Scientist: A glutamate on a helix, with a run of arginines just beyond it, marks this site on ribosomal protein L16 from Chlamydomonadales. The binder is an 85-residue minibinder.

The target sequence is: MGINNIIMPNTTQLKYGLYGIRALGGRRVAANTIEAVRRTLRRKIKKTARLWVRIAATVPVTRKPLGIRMGKGKGAIDFYATPVRPGQIIFEMDRVPRKVAMQALQAAQYKFPIKLGFVEWS

The starting binder is: PPKTLEEAREFMEKILRQMLARIEPTPHNVYTAAVFAMFGFEIYQEGLNLSNEELIEKFRKKAKEHDYEEDDPIVQLFIEVVREN

Computed backbone of the complex, before any changes:
Amino acid sequence: MGINNIIMPNTTQLKYGLYGIRALGGRRVAANTIEAVRRTLRRKIKKTARLWVRIAATVPVTRKPLGIRMGKGKGAIDFYATPVRPGQIIFEMDRVPRKVAMQALQAAQYKFPIKLGFVEWS
Amino acid sequence: PPKTLEEAREFMEKILRQMLARIEPTPHNVYTAAVFAMFGFEIYQEGLNLSNEELIEKFRKKAKEHDYEEDDPIVQLFIEVVREN
């Protein structure tokens, strides 16, 4: 790796599937949010389709436990999150018609806290 | 069996490390392994002092609720690693 040559992350280009969903904004996103969207996509695109998550949500985050009264100290609950940057591909799909992949994006947008864009293999 | 949430977190981190050593390290597989460790920790938050088989039983139910298939290789790896520890 050259000092003056920053390795461009390969997170903005499709790698596995014909279609993808990319973030159009940036923020930290919890693994639970990504998982909720993944479930929505999985159900929308049927079992025969292939689905990849392009983000590894391995950053541990401490938050207040849900089953303990609000306002308790550092918790008994840890979860994982990941920073998301604009242009970053979050999901890829294959073996699915383009129309269905577009509909899946619309369903995913409803649950995701950032605007999402559609990506096609060209 | 973990008797505190701290012990449960340490146990799940141990399970995750062992899974990561045995999977192809694609972002998808790493994401899935991390989610399963998080499921395990959430299960312990509902009840501590579970045997490994009790954890596995509750994990199977949780994974199914999240639409993971029983035959998913990473589902099976989580179960296998838990049984080994």

How do they meet?

Colleague: Every structure and outcome here is computed, reflecting predicted interface quality with no experiment behind it. That glutamate is the target's E35. Binder helix 2 lies across it, reaching from target V53 to the loop carrying I77 and Y80. Binder helix 3 and the following loop meet the target's R38, R39 and K47.

Scientist: What does Q45M do, in binder helix 2?

Colleague: It scores about level with the start and is not kept. Glutamine rests against target I77, whereas methionine reaches target M70, apparently an even trade.

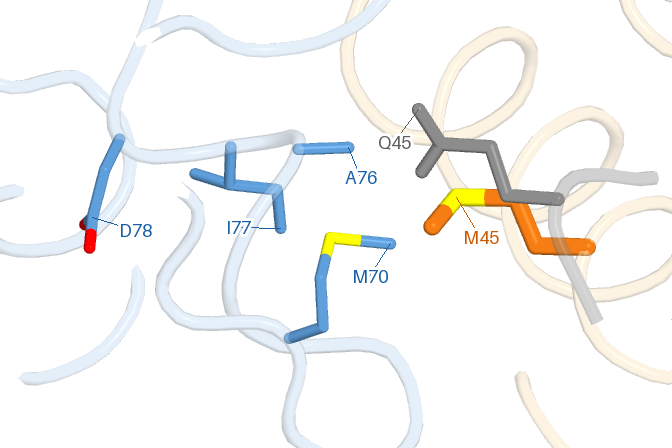
Q45M near target M70 and I77, with the old side chain gray, the new one orange and target residues blue. Only one of the repeated predictions is pictured each time, with dashes for its possible hydrogen bonds; a bond that most other predictions lack is treated as absent in the text.

Scientist: And F41W, a turn earlier?

Colleague: The mutant ties with the start, which stays. Phenylalanine leans on target I77, while the larger tryptophan only grazes target L66, so its extra surface seems to go unused.

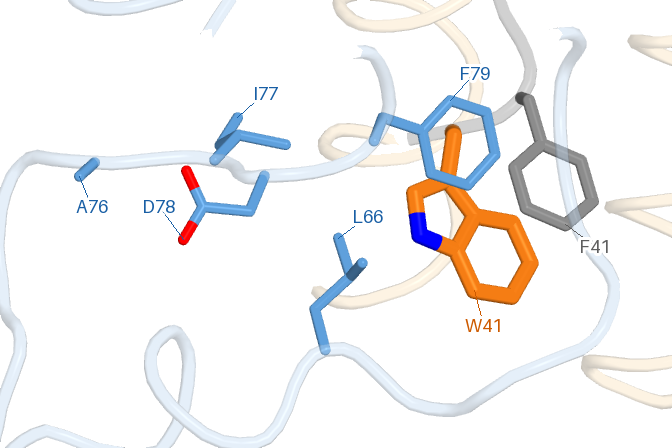
F41W with target L66, I77 and F79.

Scientist: How about H66Q, in helix 3?

Colleague: It underperforms the start in silico. Histidine lies against target R39, and its backbone hydrogen-bonds to target R38. The mutant has no reliable predicted placement. Glutamine offers the same backbone, so the missing ring may be the cause.

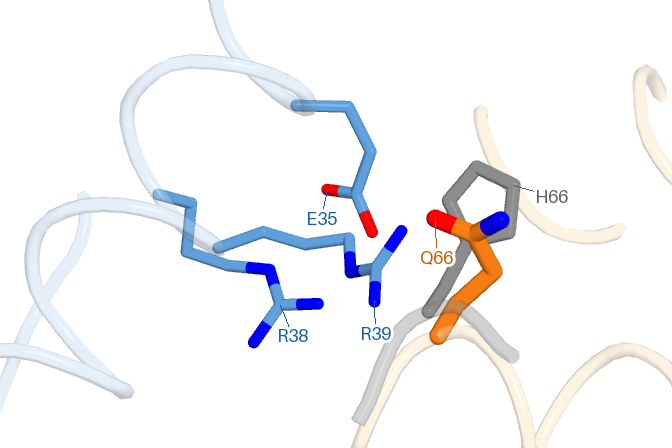
H66Q with target E35, R38 and R39.

Scientist: What happens with F41Y and Y68Q together?

Colleague: The pair scores below the start. Originally, binder F41 touches target I77, and Y68, in the binder's loop, both packs against and hydrogen-bonds to target E35 and R38. The mutant's position is uncertain, and neither mutation can be blamed alone.

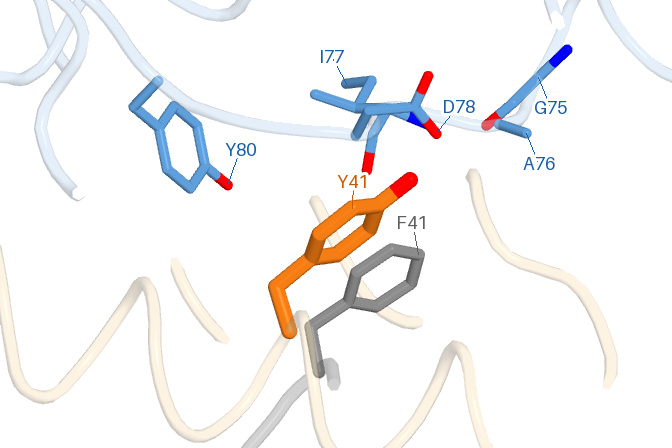
F41Y with target G75, I77 and Y80.

Scientist: And L5M with R9P, in helix 1?

Colleague: This mutant also scores below the start. Neither original residue touches the target steadily, and no dependable pose emerges, so contacts don't explain it. Proline may disrupt the helix, though its effect isn't isolated.

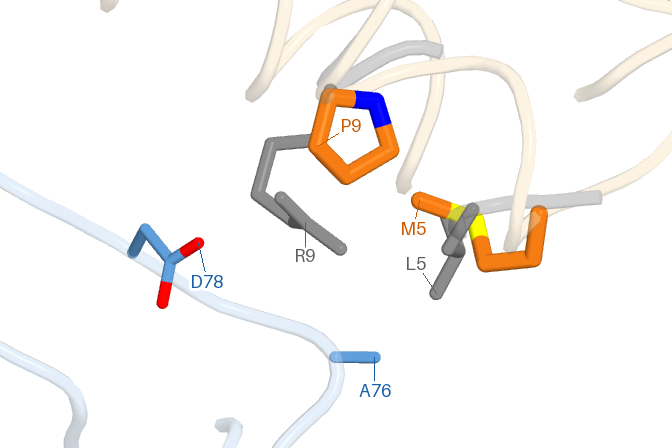
R9P and L5M laid onto the earlier design's pose, near target A76 and D78.

Scientist: What about H66I?

Colleague: It underperforms the start in silico by a wide margin, and the binder cannot be placed with confidence. Isoleucine branches close to the backbone and may be a poor substitute for a flat ring lying against target R39.

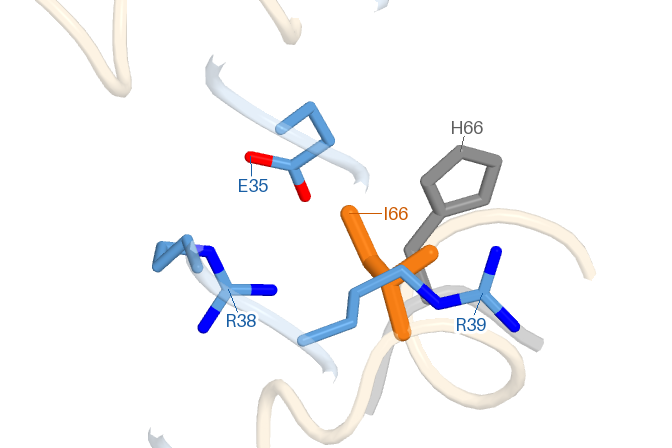
H66I laid onto the earlier design's pose, beside target E35, R38 and R39.

Scientist: How does F39Y fare, in helix 2?

Colleague: It scores below the start. Phenylalanine only brushes target E35, and the mutant's pose is unresolved. The added hydroxyl might disturb the binder's own packing, but the contacts offer no clear cause.

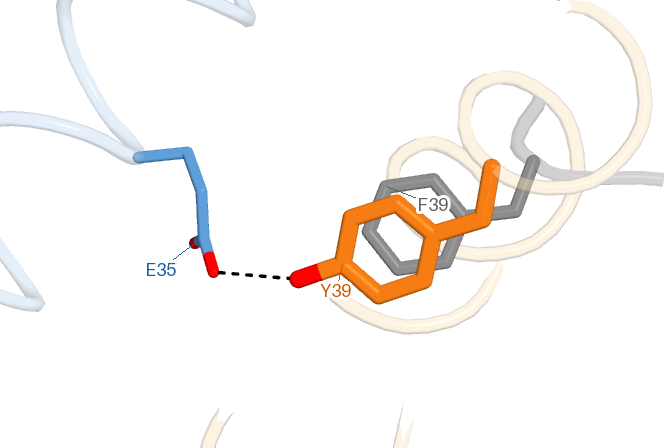
F39Y beside target E35.

Scientist: What does Q45K do?

Colleague: It comes out about even, so the start remains the best design so far. Lysine gives up glutamine's contact with target I77 and finds no lasting partner, suggesting that this contact matters little at this stage.

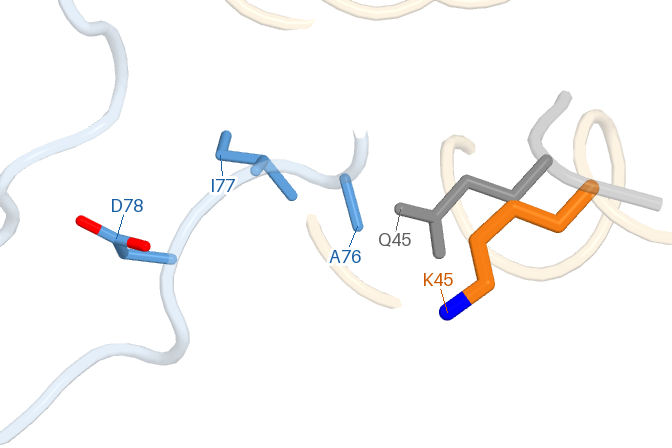
Q45K with target A76, I77 and D78.

Scientist: And H28N, near the beginning of helix 2?

Colleague: It outperforms the start in silico and is carried forward. Histidine hydrogen-bonds to the backbone of target V53. Asparagine bonds to the backbone of target L51 and V53 and nestles against W52, so its compact amide seems suited to this strand. The binder also shifts: its P27 meets target Y16, its Y31 meets target R38, and its E42 hydrogen-bonds to target N32, while its F41 leaves target I77.

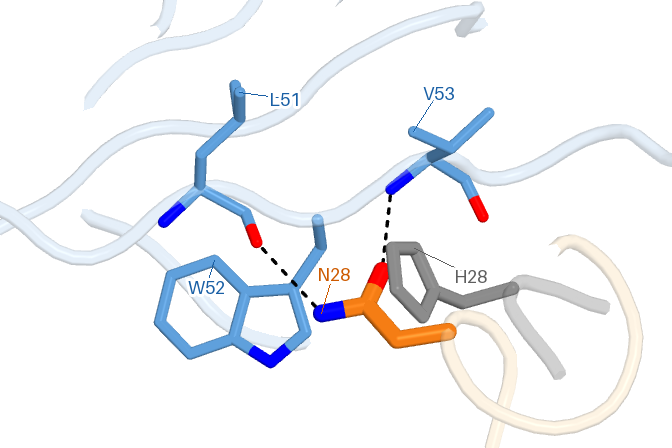
H28N with target L51, W52 and V53.

Scientist: What does F41W do on that background?

Colleague: It scores level with the best design so far and is set aside. Phenylalanine now just skims target Y80. Tryptophan settles against target T62 and F79, but that packing brings no clear predicted benefit.

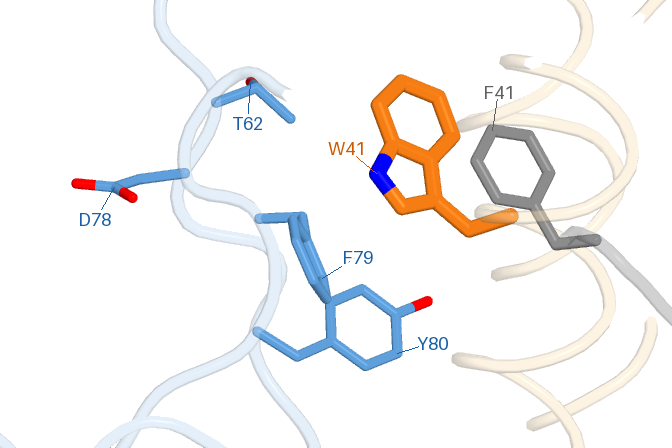
F41W with target T62, F79 and Y80.

Scientist: How about N28A?

Colleague: That scores far below the best design so far, with no trustworthy pose. A methyl group cannot make asparagine's hydrogen bonds to target L51 and V53, and offers W52 little surface. This suggests that the polar side chain anchors this end of the helix.

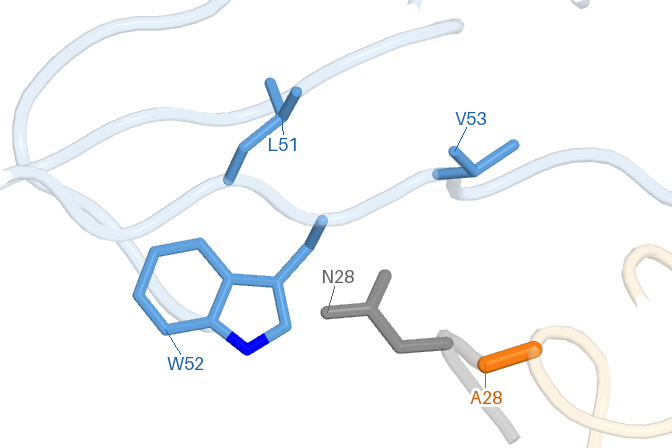
N28A with target L51, W52 and V53.

Scientist: And Y68R, in the loop?

Colleague: It roughly matches the best design so far and is not adopted. Tyrosine hydrogen-bonds to target E35 and R38, whereas arginine puts a positive charge near the similarly charged R38. The pose moves, bringing binder L16 onto target Y80 and binder M38 from target Y80 to F79, while binder E42 loses target N32. The new packing may offset the losses.

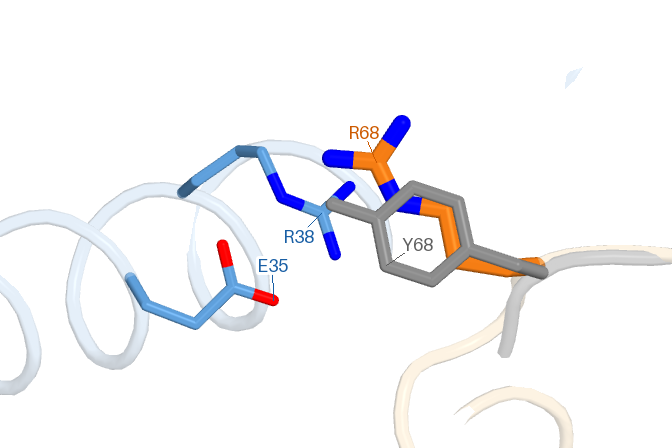
Y68R with target E35 and R38.

Scientist: What comes of H66F?

Colleague: Another tie, so histidine stays. Phenylalanine keeps the backbone hydrogen bond to target R38 and rests on target E35 instead of R39. Set beside glutamine and isoleucine, it suggests a preference for a flat ring, although those mutants lack H28N.

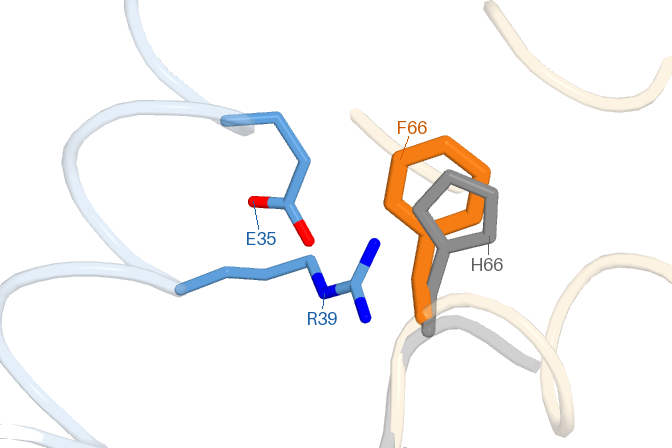
H66F with target E35 and R39.

Scientist: What about A34V, in the middle of helix 2?

Colleague: This mutant scores above the best design so far and replaces it. Alanine hardly reaches target T58, while valine's extra methyl groups let it meet target Y80, plausibly filling a small hydrophobic gap. Binder R9 also gains hydrogen bonds to the backbone of target V61, D78 and F79, which may contribute. Meanwhile binder M38 loses target Y80, and binder E42 loses target N32.

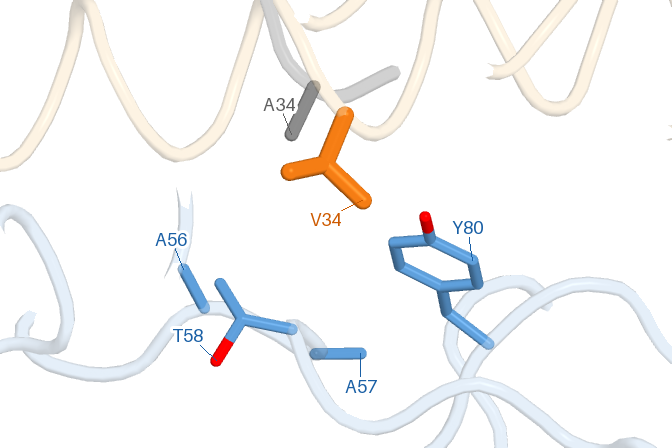
A34V with target A56, T58 and Y80.

Scientist: And L5H together with V34F?

Colleague: They underperform the valine design in silico, so it stays. Binder L5 grazes target I77, and histidine there has no consistent contact. Phenylalanine sits on target T58 rather than Y80. The pose shifts, and binder R9 trades its bonds to the target backbone for packing against I77. The ring may be too bulky, but L5H could share the blame.

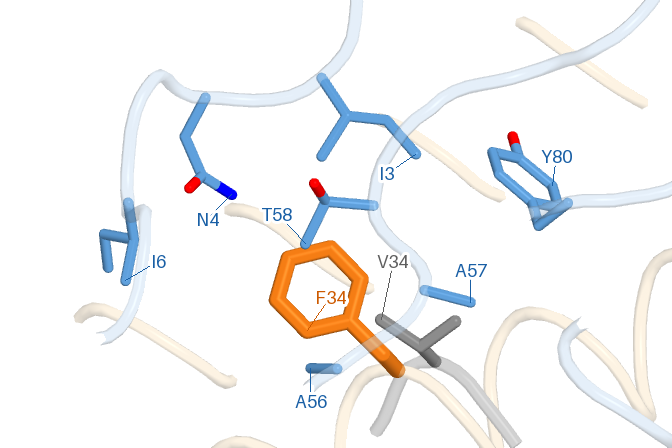
V34F with target A56, A57, T58 and Y80.

Scientist: How does F41W fare with H28N and A34V in place?

Colleague: Here it outperforms the best design so far in silico, and it is kept. Phenylalanine now lies against target I77 and F79. Tryptophan preserves that packing and adds a hydrogen bond to the I77 backbone, which its ring NH makes possible. Since the same mutation is neutral in the earlier designs, it probably helps only when the ring is already seated against this loop.

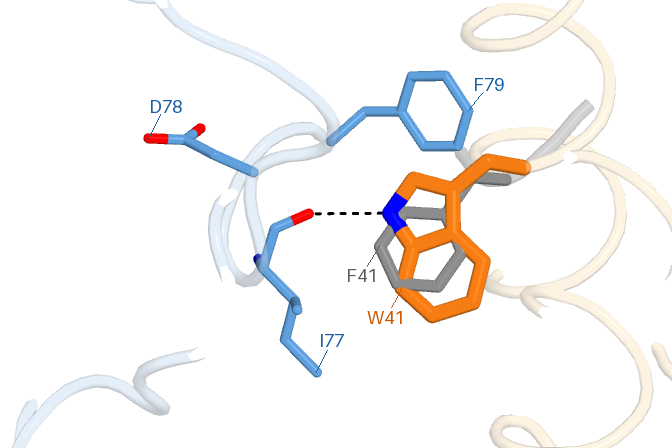
F41W with target I77, D78 and F79.

Scientist: What about Y31F with E42Q, both in helix 2?

Colleague: The pair scores above the tryptophan design, and both carry forward. Tyrosine hydrogen-bonds to target E35 and packs among I34, E35, R38, V53 and A56. Phenylalanine drops those bonds and the contacts with target R38 and A56, keeps the rest and adds target A31. Binder E42 scarcely touches target N32, but glutamine, able to donate as well as accept, hydrogen-bonds to it. Binder Q45 also gains target G75. Either mutation, or both, could explain the gain.

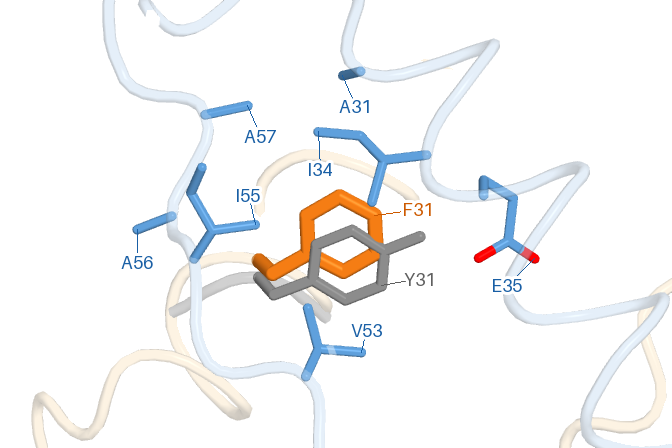
Y31F with target A31, I34, E35 and V53.

Scientist: And Q45Y?

Colleague: It scores below the best design so far and is dropped. Glutamine by now touches target G75 and I77 and hydrogen-bonds to the I77 backbone, while tyrosine keeps only the I77 packing. Binder P27 gains target I55, but binder R9 loses its bonds to target D78 and F79, and binder E13 comes off F79. Flexible methionine and lysine are tolerated in the starting design, so perhaps a rigid ring crowds a loop that is now more closely engaged.

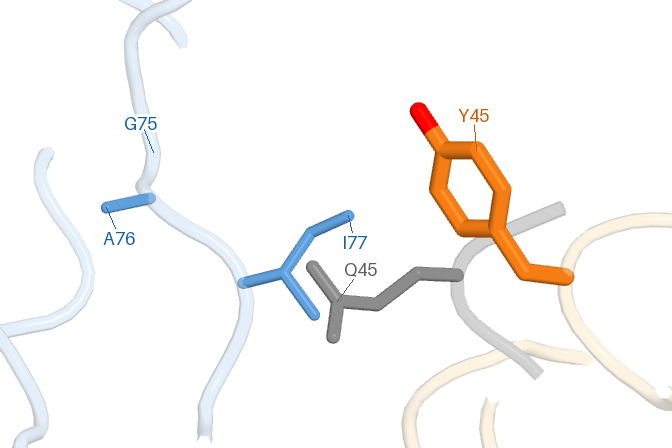
Q45Y with target G75, A76 and I77.

Scientist: Which design is best overall?

Colleague: The one carrying H28N, Y31F, A34V, F41W and E42Q. It scores far above the start, and its interface is predicted with confidence.

Its sequence is: PPKTLEEAREFMEKILRQMLARIEPTPNNVFTAVVFAMFGWQIYQEGLNLSNEELIEKFRKKAKEHDYEEDDPIVQLFIEVVREN

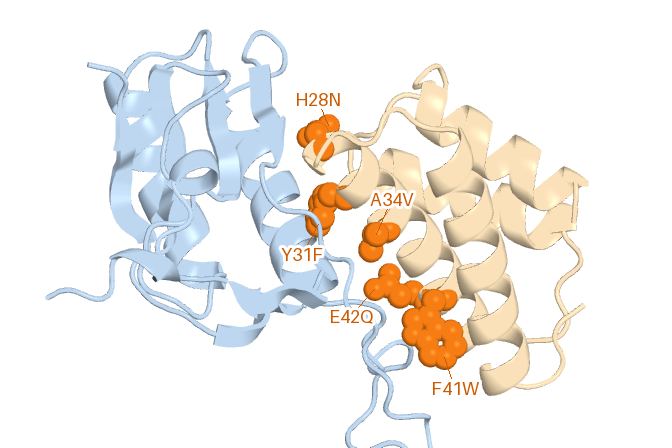
The whole final complex, with the target pale blue, the binder pale orange and side chains that differ from the start as orange spheres.

Scientist: So what does this target want from a binder?

Colleague: The predictions favor a helix with a hydrophobic middle and hydrogen bonds to the target's backbone at both ends. At one end, binder position 28 does best with asparagine against the target strand at V53. In the middle, binder F31 and M38 cover the target helix around A31 and E35, and a modest valine at binder 34 meets target Y80. Binder F31 is favored jointly with Q42, which bonds to target N32.

At the other end, the target loop from I77 to F79 takes packing and hydrogen bonds from binder W41, Q45 and R9, with tryptophan helping only once the surrounding fit suits it. Beside the target's arginines, the predictions favor a flat ring at binder 66, while the binder's acidic D67 and E69 pair with target R43 and K47. Binder Y68 bridges target E35 and R38, though arginine is tolerated in its place.

On the binder, the predictions argue against alanine at 28, glutamine or isoleucine at 66, and tyrosine at 39 or 45. Proline at 9, phenylalanine at 34 and glutamine at 68 are also suspect, though each appears only alongside another mutation.